# Fitting an antibody to redox-active disulfide protein 2

This site on bacterial redox-active disulfide protein 2 posed a mixed chemical problem. Its helices placed acidic and basic side chains close together, while its loops exposed both hydrophobic groups and polar backbone. Covering such a surface means displacing water, and every buried polar group then needs a new partner.

Target sequence: MEIRILGPGCPRCHEVEKRTINVLAQLSVAADVQKISDIKKIMEYSIIGTPGLVINGNVKCSGRIPSLEEIKRWIQEAVA

Starting antibody Fv: VH: QVQLQQSGGGLVQPGGSMKIFCAASGFTKDGSFRDWVRQSPEKGLEWVAEINDPEDDTETYYAESVKGRFTITRDDSKSRMSLQMNSLRAEDTGIYYCSGGDDEGSYWGQGTTVTVSS VL: DIQLTQTPLSLPVSLGDQASISCRSSQSENKDLSHNVTHWYLQKPGQSPKLLIYKASKRQSGVPDRFSGSGSGTDFTLKISSVEAEDLGVYFCSQLLDRLTFGGGTKLEIK

A model of the two together, with the target as the first chain:
Amino acid sequence: MEIRILGPGCPRCHEVEKRTINVLAQLSVAADVQKISDIKKIMEYSIIGTPGLVINGNVKCSGRIPSLEEIKRWIQEAVA
Amino acid sequence: QVQLQQSGGGLVQPGGSMKIFCAASGFTKDGSFRDWVRQSPEKGLEWVAEINDPEDDTETYYAESVKGRFTITRDDSKSRMSLQMNSLRAEDTGIYYCSGGDDEGSYWGQGTTVTVSS
Amino acid sequence: DIQLTQTPLSLPVSLGDQASISCRSSQSENKDLSHNVTHWYLQKPGQSPKLLIYKASKRQSGVPDRFSGSGSGTDFTLKISSVEAEDLGVYFCSQLLDRLTFGGGTKLEIK
Repeated sequence: MEIRILGPGCPRCHEVEKRTINVLAQLSVAADVQKISDIKKIMEYSIIGTPGLVINGNVKCSGRIPSLEEIKRWIQEAVA
Repeated sequence: QVQLQQSGGGLVQPGGSMKIFCAASGFTKDGSFRDWVRQSPEKGLEWVAEINDPEDDTETYYAESVKGRFTITRDDSKSRMSLQMNSLRAEDTGIYYCSGGDDEGSYWGQGTTVTVSS
Repeated sequence: DIQLTQTPLSLPVSLGDQASISCRSSQSENKDLSHNVTHWYLQKPGQSPKLLIYKASKRQSGVPDRFSGSGSGTDFTLKISSVEAEDLGVYFCSQLLDRLTFGGGTKLEIK
């Protein structure tokens, strides 16, 4: 499972990463989690703003911090 | 479609307090509620506050001009967002909009007027 | 913080004219950064703002093709090829990069 956190190093982007790692640990799911802060790479994704959360190349949200329940649902969907 | 309906507002004296509300028809906890934005002739549209997850108080953000005086809250069980405004000043006068959006759209309430005057 | 500067502040037109509105970001260090996060809103008299153009150049559903957006880096432009009466109002650019910011607005009005 590949997870990408999109953002230019902002406080909101750090929170998305923290929540994602916490949910992965709760579910015992292994994933390659990387932050993408290079603006050119960020703009390759179809987002409306930062932060962004991408799972296996699919943008799950952008321009907000997703809830723990949302992240859990999206990770469970990606495992299934 | 999600519709945002605002309530509250009105006239208040400097130093006073007021609470304004935004309710969604059609519940969503992901993207219908995000921000309060205010509008005045002097400053145009000005972002005021943001809430991302009501179960985690560390996920509220405020414009510097209102920090410490305003508190944004969200109650997903009632599809309601609130802005508590304390220590009001004349420069807080304006039309307050709740807004939200996601990759599917952008939603704005109808606006509520807050007037801070003696 | 990002500052968005719109020009002109007021744009008087006749119906059928072309109109051009500029938005400039203070974020000059970022190269081709902002087009995905730059959006345009129209606020008609007595109404709340409505999304018109998103990601600098994409029209929201129901927006006529006389509206076009362009730009990259720090400079963005909204153009109206032939102004109609329903286009009158105040245009705002915005960026959602970390926090939501707005330009100062451009009032499109009849000469």

Binder residues are marked HC (heavy chain) or LC (light chain), and unmarked residues belong to the target. Numbering is sequential along each chain. All structures and outcomes were computed rather than measured, with each effect judged by comparing predicted interfaces. Every design was made from, and compared with, the incumbent, meaning the best design so far.

## Design 1

HC E50K, HC N52A and LC K31A were tried together. HC E50 had formed a salt bridge with R12, HC N52 had hydrogen-bonded to the I65 backbone, and LC K31 had no consistent partner. Predicted binding was reduced, and the starting design remained the incumbent. No reliable pose emerged, but placing lysine beside R12 plausibly turned attraction into repulsion.

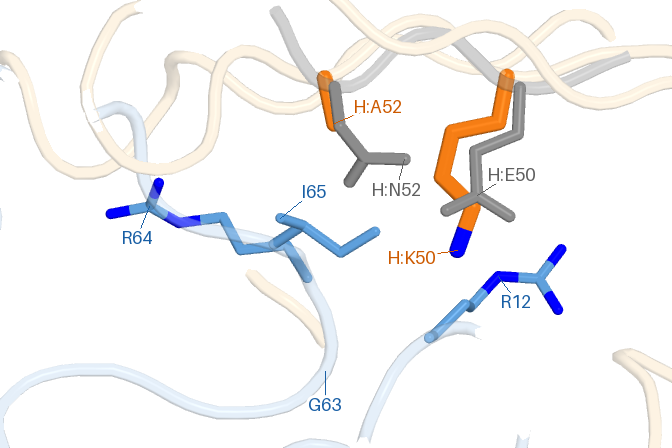
HC N52A and HC E50K are overlaid on the earlier pose near R12 and I65, with old side chains gray, new ones orange and target residues blue. Only one of the repeated predictions is pictured each time, with dashes for its possible hydrogen bonds; the text goes by what most predictions agree on, which may be fewer bonds.

## Design 2

This design combined HC D30T, HC R34W and LC R99K. HC D30 had lain against the like-charged E70, HC R34 had grazed G63 and R64, and LC R99 had grazed R12. It was a poorer predicted binder. Its placement was too uncertain for contacts to explain why.

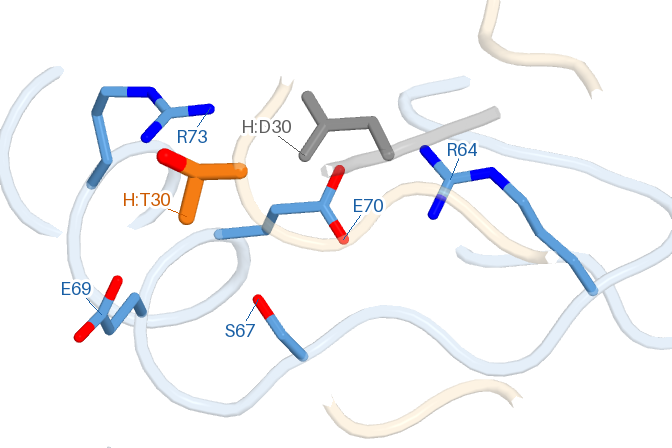
HC D30T is overlaid on the earlier pose near S67, E70 and R73.

## Design 3

The mutations were LC V37Q, LC K55Y and LC L97K. LC V37 had rested on I48 and G49, LC K55 had hydrogen-bonded to S46 while lying along I47 and I48, and LC L97 had brushed P8 and T50. Predicted affinity decreased. No dependable structure resulted, though the hydrophobic loop may have been a poor setting for the added glutamine and lysine.

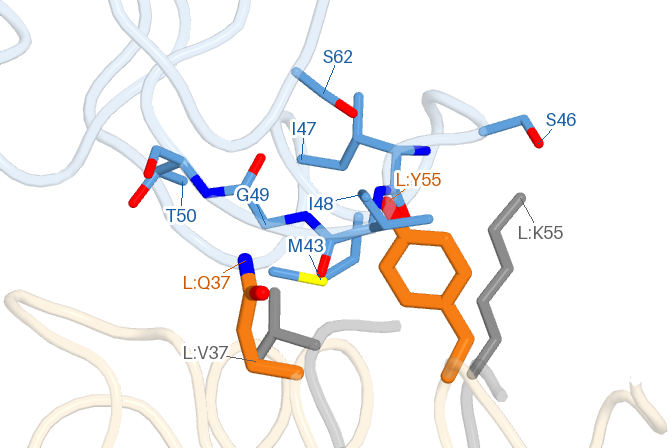
LC K55Y and LC V37Q are overlaid on the earlier pose near S46, I47, I48 and G49.

## Design 4

HC P54D accompanied LC V37I and LC L97M. HC P54 had made no lasting contact, LC V37 had covered I48 and G49, and LC L97 had only just reached P8 and T50. Predicted binding was improved, and this design became the incumbent.

HC D54 formed a salt bridge with R19, touched S67 and L68, and hydrogen-bonded to the L68 backbone. LC I37 met G49, and LC M97 settled against P8 and T50. Both the new charge pair and the flexible methionine may have helped, but their effects were not separated.

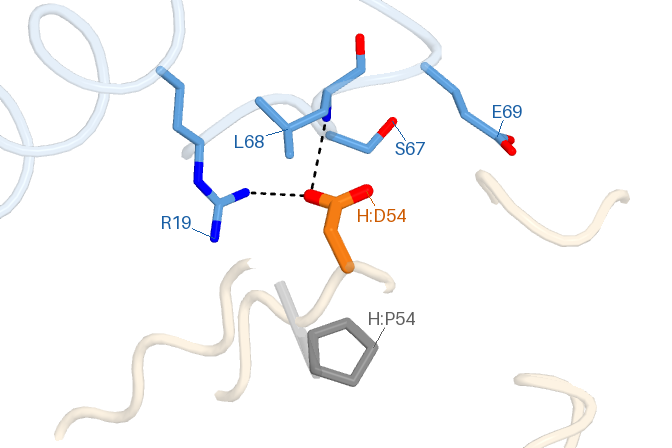
HC P54D is shown near R19, S67 and L68, with the old binder overlaid on the new pose.

## Design 5

LC L33F enlarged a leucine that had contacted I39, I42 and M43. Predicted binding was essentially unchanged, so the incumbent stayed. The ring lay against K40 and M43, apparently trading one patch of contact for a comparable one.

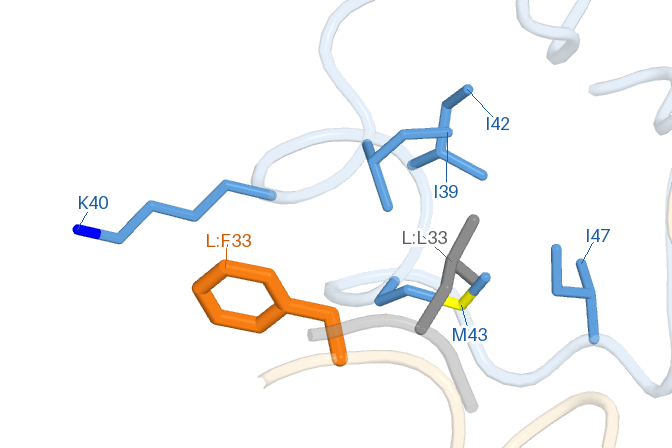
LC L33F is shown with I39, K40, I42 and M43.

## Design 6

LC L33S shortened the same leucine, while LC R99W replaced an arginine at the edge of R12. The pair was predicted to be tolerated, without a gain, and was not kept. Serine retained contact with M43, and tryptophan lay against R12. With design 5, this suggested that LC position 33 was permissive.

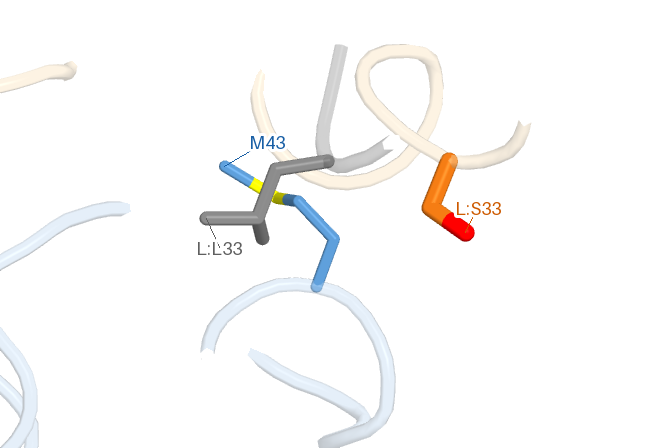
LC L33S is shown beside M43, with the old binder overlaid on the new pose.

## Design 7

HC R34D was paired with LC N36R. HC R34 had leaned on R64 despite their shared charge, and LC N36 had skimmed M43, Y45, I47 and I48. Predicted affinity decreased sharply. An acid near R64 might have seemed complementary, but without a trustworthy pose the loss could not be traced to either mutation.

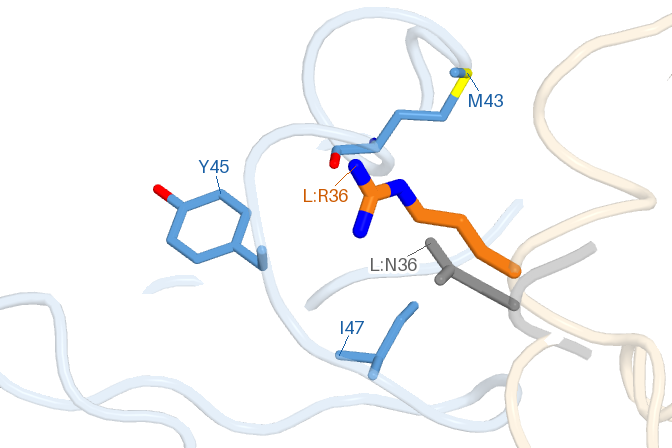
LC N36R is shown with M43, Y45 and I47.

## Design 8

This design carried HC D30N, HC D103R and LC K55Y. HC D30 had touched E70 and paired with R73, HC D103 had hydrogen-bonded to S62, and LC K55 had engaged S46, I47 and I48. The set was predicted to be severely damaging, and no credible pose was found. Lost polar partners were a possible cause. Both designs containing LC K55Y fared poorly, although neither isolated it.

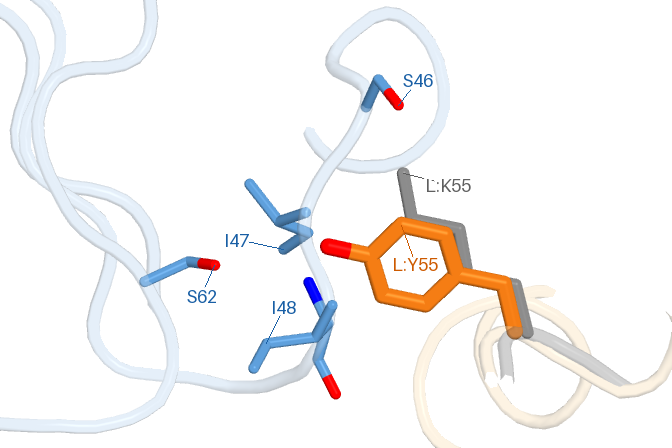
LC K55Y is overlaid on the earlier pose near S46, I47 and I48.

## Design 9

HC T28E, HC D53N and LC H35Y came next. HC T28 had lacked a regular partner, HC D53 had brushed R19, and LC H35 had rested on M43. The result was a better predicted binder and became the incumbent.

LC Y35 spanned I39 and M43, while neither new HC residue made steady contact, and the bond from HC D103 to S62 was lost. Broader hydrophobic coverage was a plausible, though unisolated, reason for the gain.

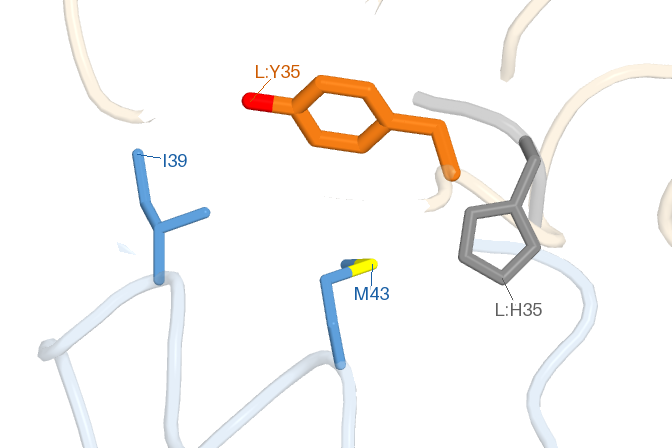
LC H35Y is shown with I39 and M43.

## Design 10

HC E50L alone replaced the glutamate that had lain against R12 and formed a salt bridge with it. Predicted binding was reduced. Leucine still touched R12 but could not pair with its charge, suggesting that contact alone was insufficient here.

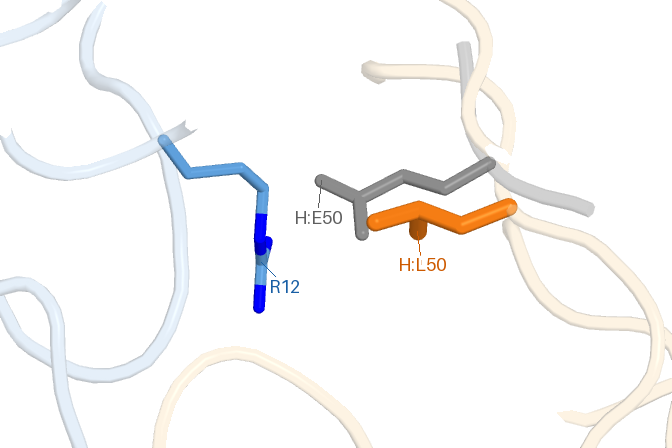
HC E50L is shown beside R12.

## Design 11

HC E50M changed the same partner of R12, and HC E59Q neutralized an acid lying against E15. Predicted affinity decreased. Both new residues kept their neighbors, but the salt bridge vanished again. Any relief of repulsion at E15 seemingly failed to compensate.

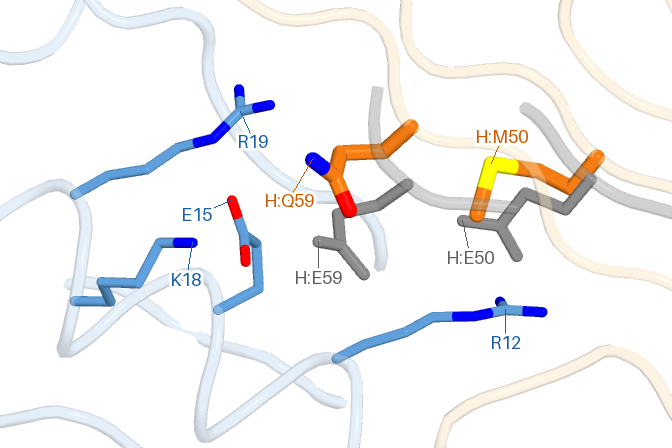
HC E59Q and HC E50M are shown with R12 and E15.

## Design 12

HC N52A and LC I37S shrank two side chains. HC N52 had touched I65 and bonded to R19 through its own backbone, while LC I37 had contacted M43, I47, I48 and G49. This was a poorer predicted binder.

Alanine preserved both contacts, whereas serine scarcely reached I48 and G49, and packing by LC Y35 and LC M97 also diminished. Thinner hydrophobic coverage was the likelier explanation.

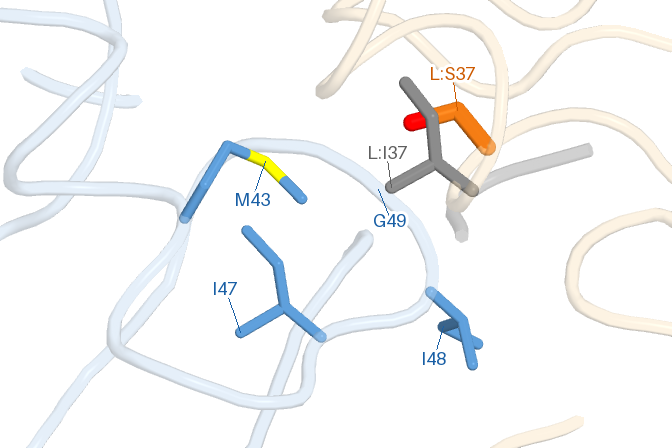
LC I37S is shown with M43, I47, I48 and G49.

## Design 13

HC E55K joined LC Y35L and LC I37K. HC E55 had sat near the like-charged E69, LC Y35 on I39 and M43, and LC I37 across M43 and the I47 to G49 stretch. The combination was predicted to be damaging. None of the replacements held a steady contact, so lost packing probably outweighed any electrostatic benefit.

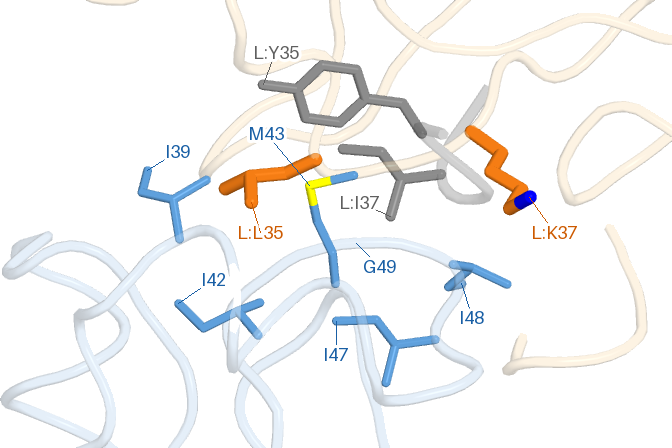
LC I37K and LC Y35L are shown with I39, M43, I47 and I48.

## Design 14

The mutations were HC E55T, LC Y35K and LC N36R. HC E55 had neighbored E69, LC Y35 had covered I39 and M43, and LC N36 had lightly touched M43, Y45 and I47. Predicted binding was reduced.

LC R36 hydrogen-bonded to the M43 and Y45 backbones, but the threonine and lysine found no stable partners. The added bonds may not have repaid the loss of the aromatic ring.

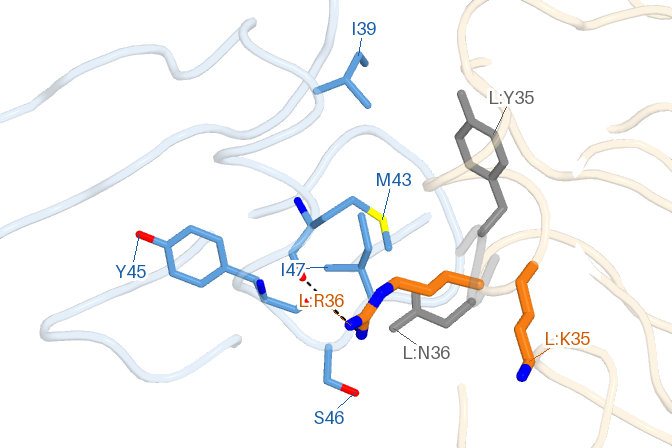
LC N36R and LC Y35K are shown with I39, M43 and Y45.

## Design 15

LC S34I, LC Y35N and LC L96D were combined. LC S34 had grazed M43, LC Y35 had covered I39 and M43, and LC L96 had contacted G49 and G63 while bonding backbone to backbone with T50. Predicted affinity decreased greatly.

LC D96 kept the backbone bond and gained a salt bridge with R12, while the other two replacements only brushed M43. Stripping water from an acid and giving up the tyrosine could both have been costly.

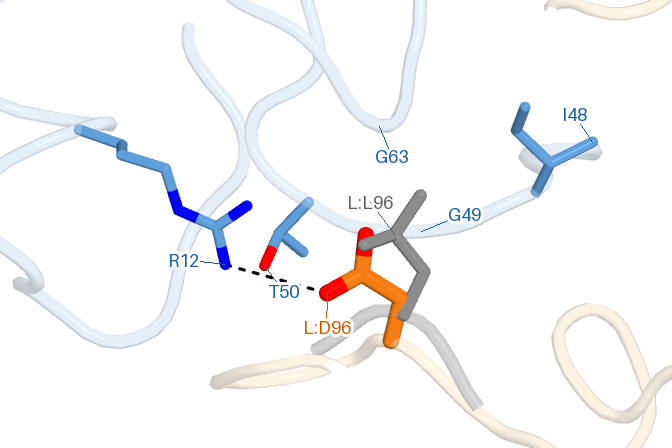
LC L96D is shown with R12, G49, T50 and G63.

## Design 16

HC F33N and LC T38I altered two residues without persistent target contacts. The pair was predicted to be advantageous and was carried forward.

HC N33 lay against R64 in place of HC R34, and HC N52 gained hydrogen bonds to R19 and the I65 backbone. LC I38 made no steady contact. The HC loops may have seated better, though an indirect contribution from the isoleucine remained possible.

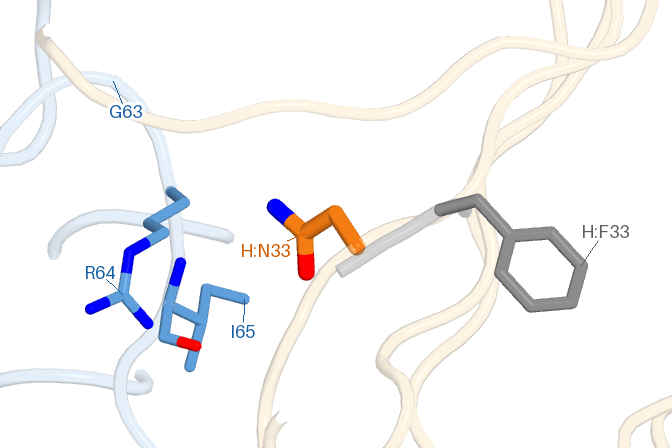
HC F33N is shown near G63, R64 and I65, with the old binder overlaid on the new pose.

## Design 17

LC I37Y alone replaced the isoleucine resting on M43 and I47. It gave a far poorer predicted binder. Tyrosine kept only M43, and the contacts of LC L96 and LC M97 shifted. The ring was probably too bulky for a position that seemed to prefer a compact hydrophobic side chain.

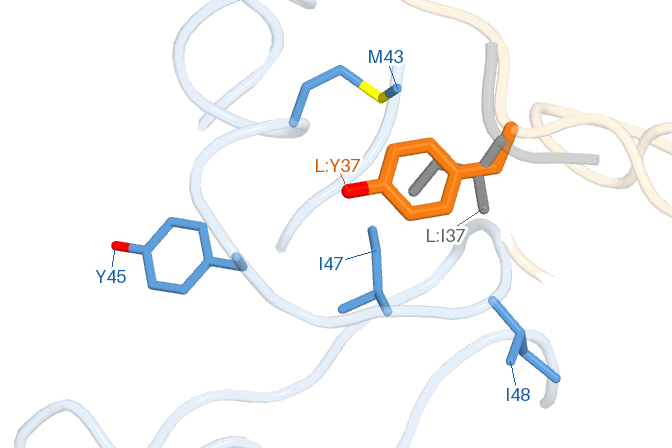
LC I37Y is shown with M43, Y45, I47 and I48.

## Design 18

HC D103E lengthened an acid that, in this incumbent, had again hydrogen-bonded to S62. Predicted affinity increased, and the mutation was kept.

Glutamate formed a salt bridge with R64, lay against C61 and R64, and bonded to the S62 backbone. HC N33 also gained a bond to the G63 backbone. One extra methylene apparently brought the charge within reach of its partner.

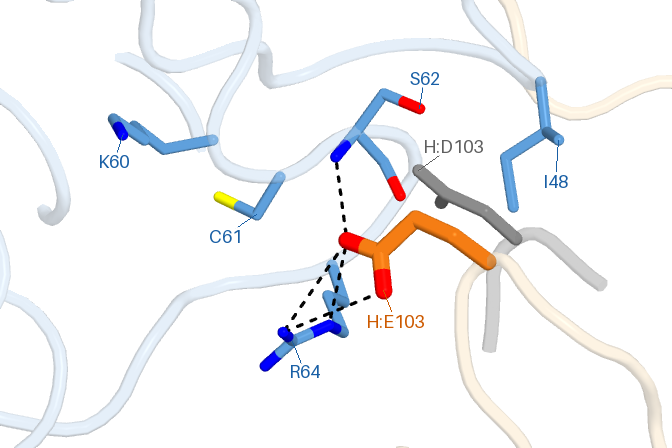
HC D103E is shown with C61, S62 and R64.

## The resulting antibody

Design 18 was the best overall, a far better predicted binder than the start, with a confidently modelled interface. It carried HC T28E, HC F33N, HC D53N, HC P54D and HC D103E, together with LC H35Y, LC V37I, LC T38I and LC L97M.

Final sequences: VH: QVQLQQSGGGLVQPGGSMKIFCAASGFEKDGSNRDWVRQSPEKGLEWVAEINNDEDDTETYYAESVKGRFTITRDDSKSRMSLQMNSLRAEDTGIYYCSGGDEEGSYWGQGTTVTVSS VL: DIQLTQTPLSLPVSLGDQASISCRSSQSENKDLSYNIIHWYLQKPGQSPKLLIYKASKRQSGVPDRFSGSGSGTDFTLKISSVEAEDLGVYFCSQLMDRLTFGGGTKLEIK

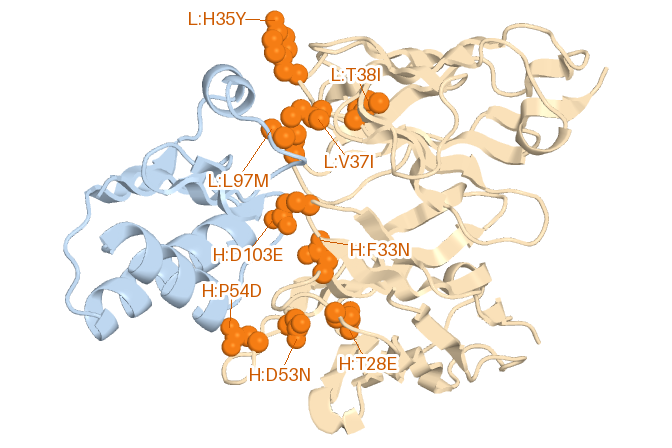
The whole final complex is shown with the target pale blue, the binder pale orange and side chains that differ from the start as orange spheres.

## What this target asked of a binder

The predictions favored HC acids placed to reach the target's arginines: HC E50 for R12, HC D54 for R19 and HC E103 for R64. Single mutations supported the first and last, while HC D54 arrived in a group. Around them, HC N33 and HC N52 supplied small amides that bonded to exposed backbone, and HC Y61 covered P11, R12 and I65.

On the LC side, the predictions favored hydrophobic coverage from I39 to T50. The preferred designs had a compact branched residue at LC 37, tyrosine at LC 35, and leucine and methionine at LC 96 and LC 97. They also retained LC H39 and LC K55 as hydrogen-bond partners for the I48 backbone and S46. LC 33 accepted both large and small side chains.

The predictions argued most directly against removing the charge at HC 50 or placing tyrosine at LC 37. With less certainty, because the mutations came in groups, they also disfavored polar residues at LC 37, losing the ring at LC 35, arginine at LC 36 or HC 103, tyrosine at LC 55 and aspartate at LC 96. New salt bridges and hydrogen bonds did not rescue predicted binding in designs that gave up the packing at LC 35 or LC 37.